The binder covered a face of β-strands and adjoining loops on a DNA-directed RNA polymerase subunit from Solanum, where aromatic and small nonpolar side chains lay among lysines and arginines.

Target sequence: MYLKSQLSWNVIIPAENLDVEGLMLQKAIVIRLLDDFASKKASKNLGYFMALTTLERIGEGKVREHTGDVLFPVGFSCITFKIFRGEILEGVVDKILKHGVFLRCGPTDKVYLSHQKMADYKYVPGENPIFMNEKMSRIEKDTVVRFIVVGARYVEAEKEFQAVVSLEGDYLGPISQNAV

The starting design was a 67-residue minibinder with an acidic N-terminal loop and two helices.

Starting sequence: SDDDEETEEDEGLPPEQRRKKRTIRRLLGAIFRTLKAIEENPGKAEELDKKLEKIIEATLDMIDLIQ

Here is the predicted structure of the unmutated complex.
Amino acid sequence: MYLKSQLSWNVIIPAENLDVEGLMLQKAIVIRLLDDFASKKASKNLGYFMALTTLERIGEGKVREHTGDVLFPVGFSCITFKIFRGEILEGVVDKILKHGVFLRCGPTDKVYLSHQKMADYKYVPGENPIFMNEKMSRIEKDTVVRFIVVGARYVEAEKEFQAVVSLEGDYLGPISQNAV
Amino acid sequence: SDDDEETEEDEGLPPEQRRKKRTIRRLLGAIFRTLKAIEENPGKAEELDKKLEKIIEATLDMIDLIQ
């Protein structure tokens, strides 16, 4: 699920990046925030940081005594992505194994679909293995799949979410086929 | 390990439900650790694949019990 959030972070700006005109300070702060977003590290409560929407306030700076760097409390709005149990989501098949597939879902590739939860799809071995049903529908690399999240957890050491998903239910399964 | 970590939502639950959610987190962790192990040890893939199937089944059964 994509979430809207209002946050306040402490942003450190090196002294050489400061400017007497507030516009250059805003640019430096935005660059620092975007670096943190690009890390692809998830927050436990908010999920993955996807986009900065609004820079709302820059608080009074506090000079660091030994470096001359300035710490600013910065208020901003952002979009996050967090996986919740019971959600219906779409993902792209990334890896195919005998026991199931890994999916890429938004910012994460830690989404697993077991063969036990693939409805009527069965493993077809070969140099390029796939899953296929009796109707000749295929789940292969780059196939877009609609699924339900049956379990998810946050891993603090990796700052990531891990999810297990299912195709069991109405309107679940591949929604497009790739000719790759 | 992060497998036993509780959330703020867990703090408000009855003790039995807290134990069940903690167990599910442990089993999810075991799934992904076993998947990593298969990737790193292709010579043991058949043995680890059998272990993985049992862990997945136990995980999904536990999730169904708590709805």

All structures and effects on binding were computed, and none was measured. Each step made one or two replacements in the incumbent, the best design up to that point, and was judged against it.

Step 1 was I24L/L60D. In the binder's first helix, I24 had no stable contact with the target, while L60 in the second helix rested against target K117. The pair appeared to improve predicted binding greatly and became the incumbent. L24 only grazed target R85, but D60 kept the packing against K117 and added a salt bridge to it. A carboxylate probably suited that lysine better than a leucine did, though neither replacement was tested alone.

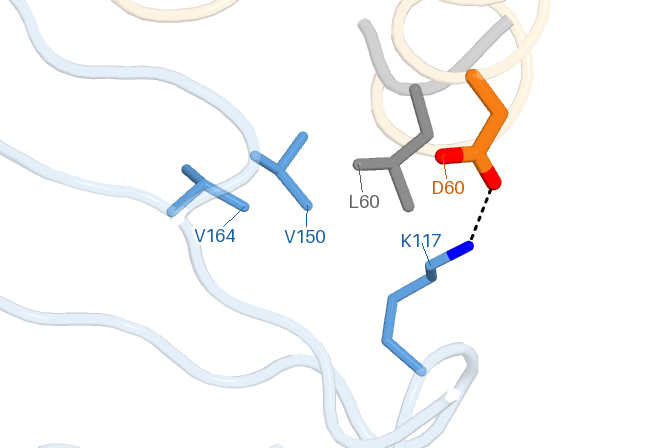
L60D is shown with the old side chain in gray, the new one in orange, and target K117, V150 and V164 in blue. Only one of the repeated predictions is pictured each time, with dashes for its possible hydrogen bonds; the text goes by what most predictions agree on, which may be fewer bonds.

Step 2, K21Y, replaced a first-helix lysine that sat near the like charge of target R85. Per the model, binding moved upward, and the tyrosine was carried forward. Y21 lay against R85, and the pose shifted so that binder E9 reached target F84 and hydrogen-bonded with R85. The likely benefit was the exchange of a repelling charge for a flat ring, a good partner for arginine.

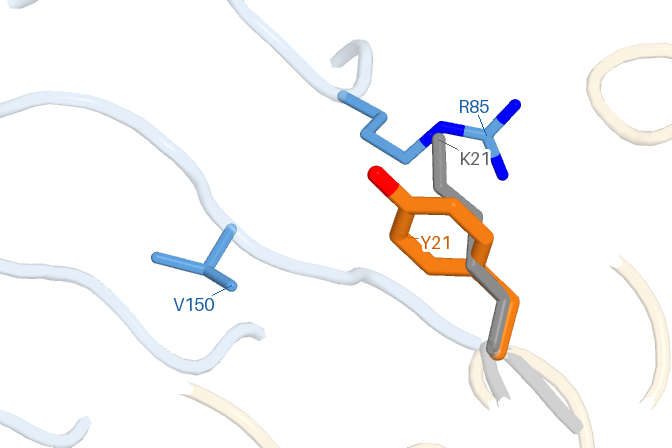
K21Y is shown near target R85 and V150, with the old binder laid onto the new pose.

Step 3, Y21Q/L35A, changed two first-helix residues: Y21, which lay on target R85, and L35, which touched target F102. This was best thought of as a predicted downgrade to binding, and it was dropped. Q21 still met R85, while A35 hardly reached F102. Losing either the ring or the leucine's nonpolar bulk could have been responsible.

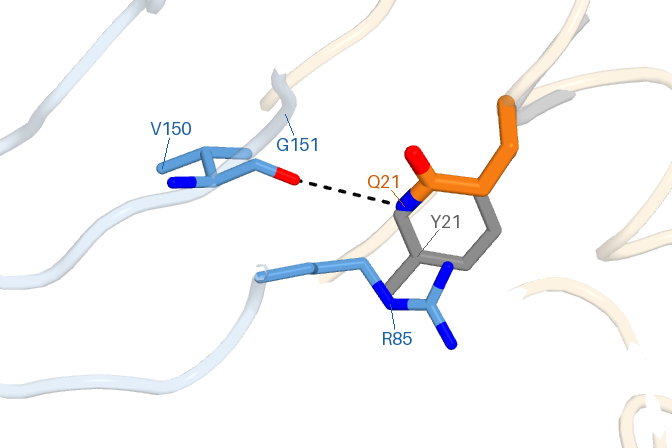
Y21Q is shown with target R85, V150 and G151.

Step 4 was R25F/L28I, also in the first helix. R25 had lain on target A152 and R153, with a backbone hydrogen bond to the latter and its charge near R85. L28 had touched target R153, Q162, A163 and V164. Against the target, the pair made for a worse predicted binder and was set aside. F25 kept the packing and hydrogen bond, I28 lost A163, and binder L24 left target V150. The helix may have seated less snugly, but the cause was not isolated.

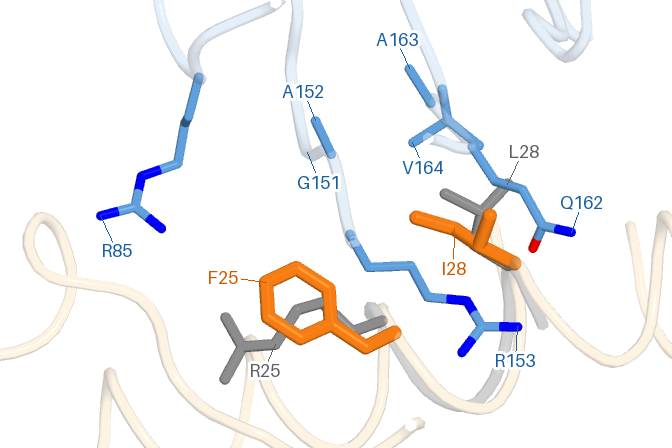
R25F and L28I are shown among target R85, A152, R153, Q162 and V164.

Step 5, R25M/G29Q, replaced the same arginine along with G29, one turn further on, which only brushed target R153 and Q162. The pair appeared to impair modelled binding, so the incumbent stood. M25 covered target G151 through R153 without the backbone hydrogen bond, and Q29 leaned on R153. A side chain in the glycine's place may have crowded the helix, although the methionine could also have been at fault.

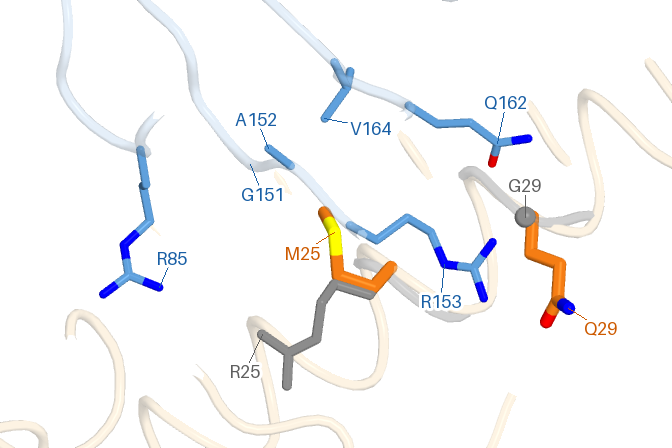
R25M and G29Q are shown beside target G151, A152, R153 and Q162.

Step 6, D3E/L28F, altered loop residue D3, which touched target V155, and L28, which sat against target R153 and Q162 through V164. Computed binding moved downward, and neither replacement was kept. E3 had no lasting contact. F28 additionally reached target G151 and A152, but binder R25 lost A152 and its backbone hydrogen bond to R153. The larger ring may have displaced its neighbour.

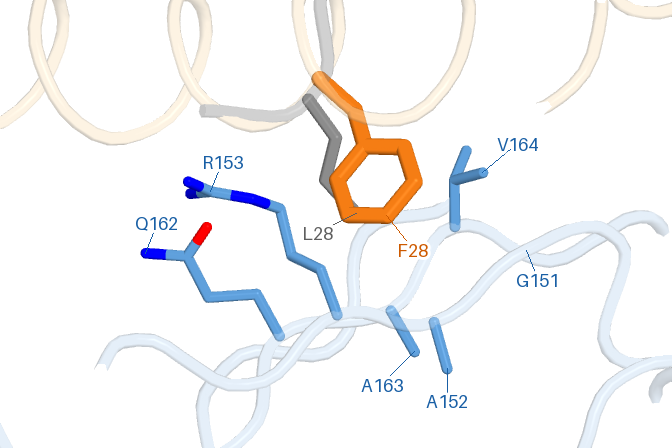
L28F is shown against target G151 through R153 and Q162 through V164.

Step 7, Y21R/Q67V, replaced the tyrosine on target R85 and the binder's last residue, which skimmed target V150 and E168. It amounted to a downgrade in expected binding and was discarded. V67 made no stable contact, and R21 lay against R85 while putting a positive charge back beside it. Repulsion was a plausible cause, though the two replacements were not separated.

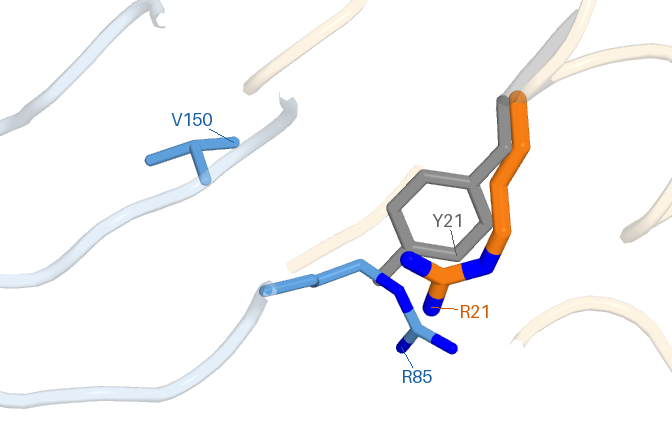
Y21R is shown next to target R85 and V150.

Step 8 was D3N/R33P. D3 had touched target V155, and first-helix R33 had stood near the like charge of target R153. The result was predicted to be a worse binder, leaving the incumbent in place. N3 grazed target Y154 and E156, and P33 had no steady partner. Proline lacks the amide hydrogen that a helix relies on, so distortion may have outweighed any relief from repulsion.

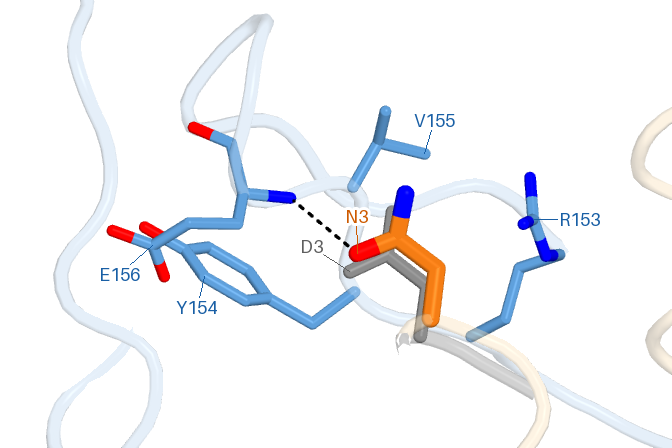
D3N is shown with target R153, Y154, V155 and E156.

Step 9, Y21E, changed only the tyrosine lying on target R85. It appeared to impair predicted binding and was not retained. E21 both packed against R85 and formed a salt bridge with it. The ring evidently offered more than an opposite charge, perhaps because an ion pair must repay the cost of shedding water.

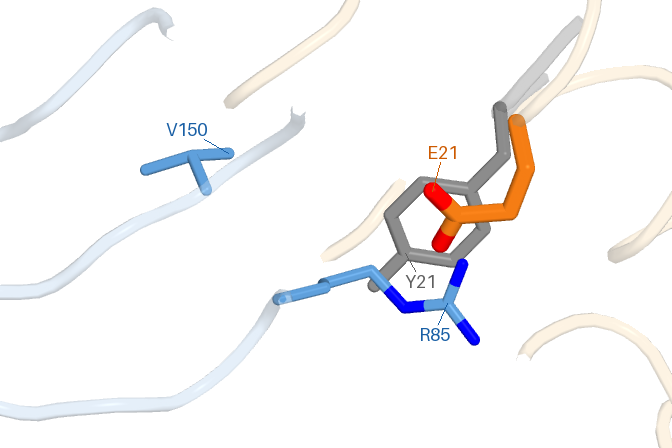
Y21E is shown beside target R85 and V150.

Step 10 was E9H/R25P. Loop residue E9 had rested on target F84 and R85, with hydrogen bonds to R85 that involved the backbone, while R25 had held target A152 and R153. Per the model, binding fell steeply, and the pair was rejected. The binder could no longer be placed with confidence, so there were no new contacts to interpret. A proline within the helix, loss of the loop's anchor, or both could have accounted for this.

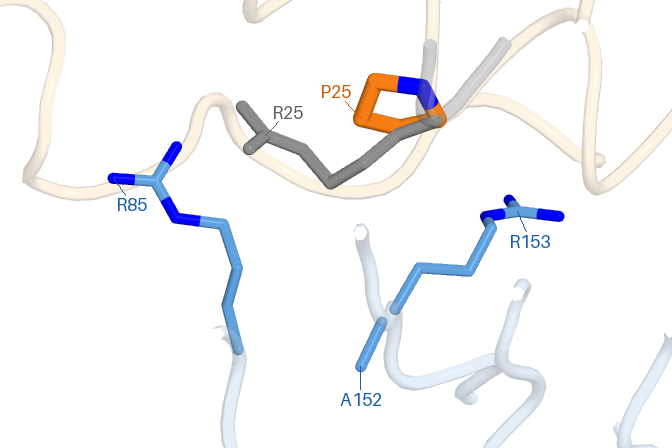
R25P is shown with target R85, A152 and R153.

Step 11, E9D/D60T, shortened that loop glutamate and replaced D60, which in the incumbent hydrogen-bonded to target S114, touched Q116 and K117, and had a backbone hydrogen bond to K117. The pair counted as a predicted downgrade and was dropped. D9 kept only a backbone hydrogen bond to target R85, and T60 kept everything except the backbone bond to K117. Shorter reach in the loop or the missing charge near the lysine may have mattered.

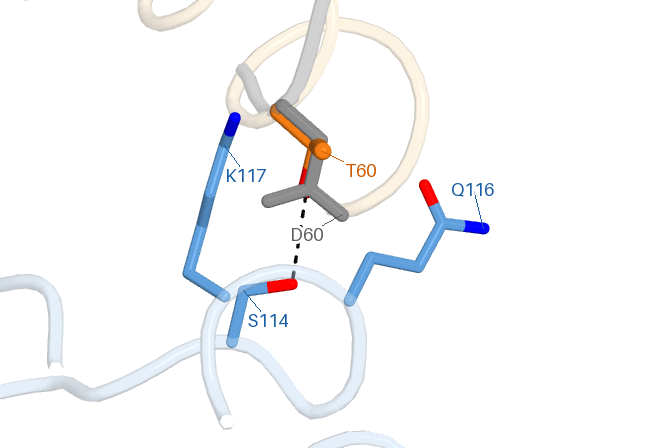
D60T is shown with target S114, Q116 and K117.

Step 12 made D3E alone, at the loop residue touching target V155. It made for an essentially unchanged binder in the prediction, and the incumbent stayed. E3 only brushed target Y154 and E156, suggesting that the V155 contact was worth little. This also pointed to L28F as the costly replacement in step 6.

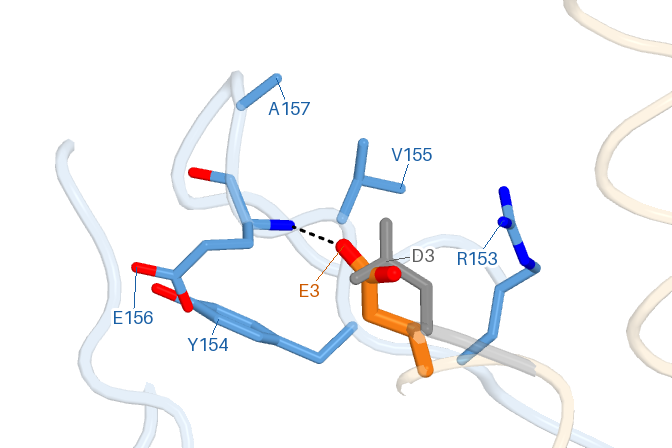
D3E is shown alongside target R153 through A157.

Step 13, L28I/L35H, replaced the leucine on target R153 and Q162 through V164, and the leucine on target F102. The pair appeared to improve computed binding and became the incumbent. I28 gave up target A163 and gained G151 and A152, while H35 kept F102 and added target K95. A polar ring plausibly suited a site between a phenylalanine and a lysine. L28I had also been part of the loss in step 4, but its partner differed there, so neither replacement could claim the gain.

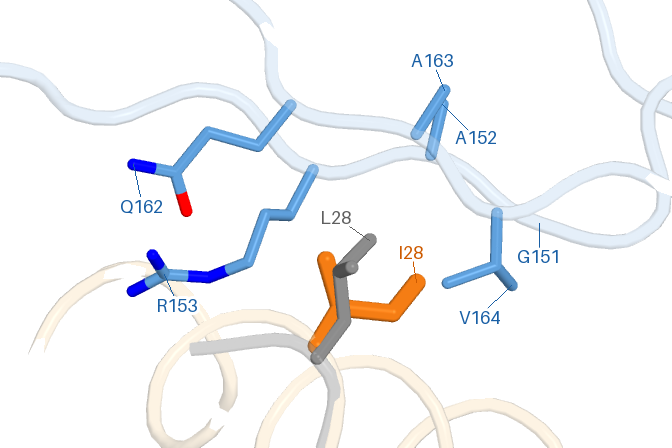
L28I is shown among target G151 through R153 and Q162 through V164.

Step 14, R33K, exchanged the arginine near target R153 for another positive residue. Modelled binding moved neither up nor down to any clear degree, and R33 was retained. K33 had no stable contact, and binder E5 lost its salt bridge to target K44. The proximity of the two arginines had probably cost little.

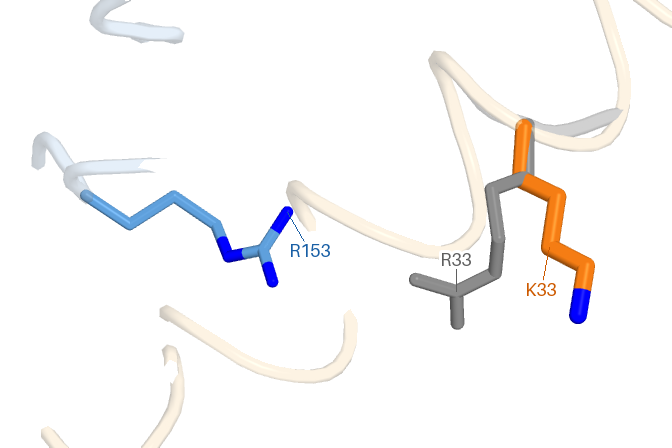
R33K is shown near target R153.

Step 15, R25E, reversed the charge of a residue that lay near target R85 and held R153 through packing and a backbone hydrogen bond. It was best read as neutral for predicted binding and was not adopted. E25 kept both contacts with R153 but formed no salt bridge to R85, and binder D3 lost its bridge to R153. Charge at this position seemed to have little net effect.

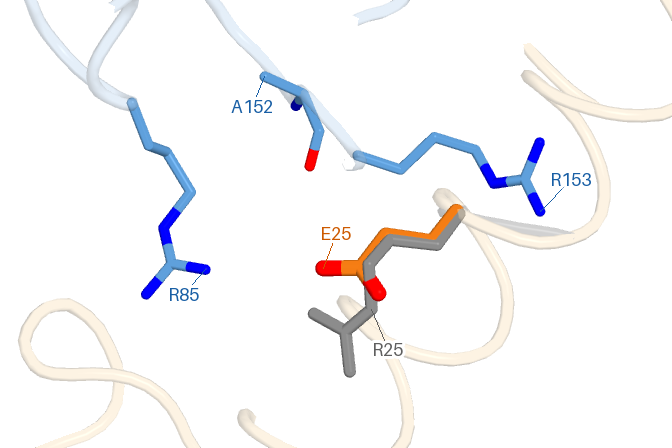
R25E is shown beside target R85, A152 and R153.

Step 16, Y21D/D60N, replaced the ring on target R85 and the aspartate against target S114, Q116 and K117. The pair made for a worse binder in the model and was set aside. D21 formed a salt bridge with R85 without packing on it, and binder E9 lost its hold on that arginine. N60 kept its contacts and added a hydrogen bond to Q116. The result echoed Y21E, though removing the charge at position 60 may have contributed.

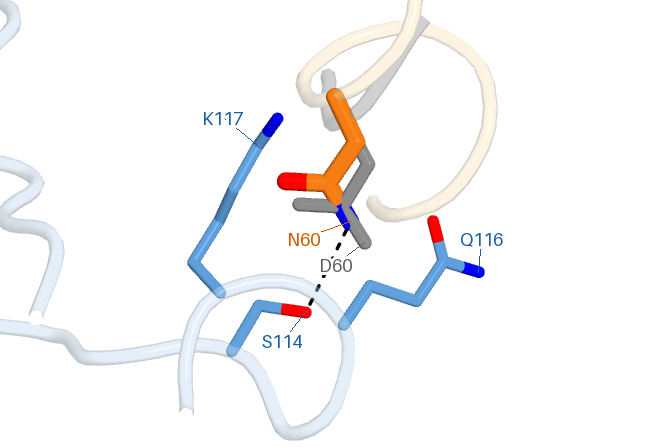
D60N is shown among target S114, Q116 and K117.

Step 17, Y21F/I31T, removed the hydroxyl from the tyrosine on target R85 and replaced first-helix I31, which touched target Y112. The pair appeared to have no real effect on predicted binding, so the incumbent remained. F21 still lay on R85, while T31 scarcely reached Y112. Unless the two effects cancelled, both the hydroxyl and the isoleucine's contact were dispensable.

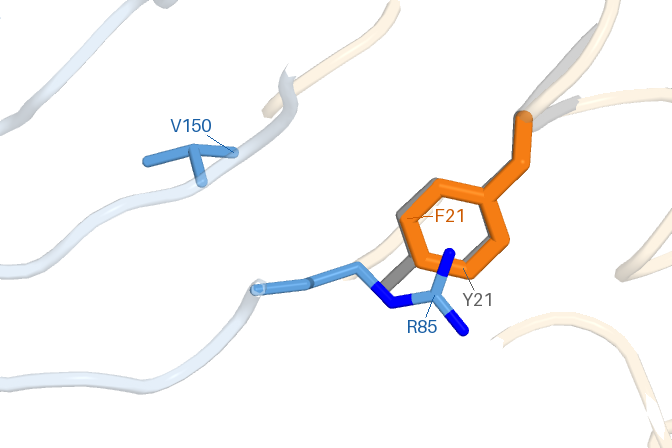
Y21F is shown with target R85 and V150.

The best design overall was the incumbent from step 13, carrying K21Y/I24L/L28I/L35H/L60D. It was predicted to bind far better than the start, and its interface was modelled with confidence.

Final sequence: SDDDEETEEDEGLPPEQRRKYRTLRRLIGAIFRTHKAIEENPGKAEELDKKLEKIIEATDDMIDLIQ

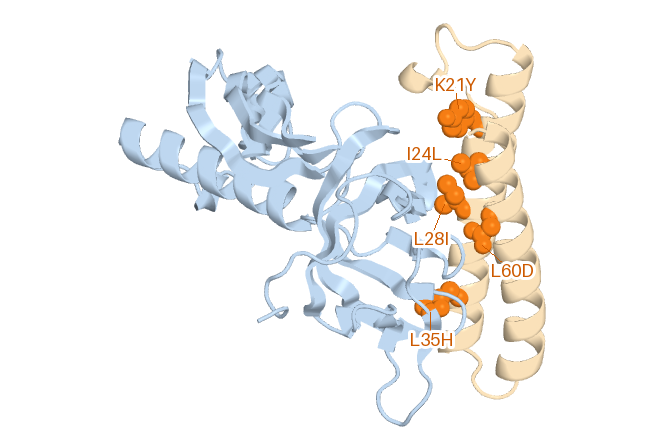
The whole final complex is shown with the target in pale blue, the binder in pale orange, and side chains that differ from the start as orange spheres.

The predictions most clearly favored an aromatic ring at binder position 21, against target R85. Tyrosine beat lysine and glutamate in single replacements, and phenylalanine seemed to serve as well. Position 28 suited a medium-sized aliphatic side chain against the target strands bearing R153 and V164. On evidence from paired replacements only, the predictions also favored histidine at 35 against target K95 and F102, aspartate at 60 beside target S114 and K117, and glutamate at 9 on target F84 and R85.

Other contacts in the final model were never varied. Binder F32 covered target F102 and Y112, binder L52 and I56 met target H99, and binder E5, D10, E39 and D64 paired with target K44, R85, K95 and K117, respectively. Positions 3, 31 and 33 tolerated modest changes, and position 25 accepted a charge reversal.

The predictions argued against trading the ring at 21 for a charge of either sign, even one that formed a salt bridge, and against phenylalanine at 28. Variants with proline in the first helix, a large nonpolar residue at 25, glutamine at 29 or alanine at 35 also ranked lower, though each carried a second replacement. Overall, the predictions favored an unbroken first helix fitted closely to the strands, a ring on target R85, and acidic side chains facing the surrounding positive charges.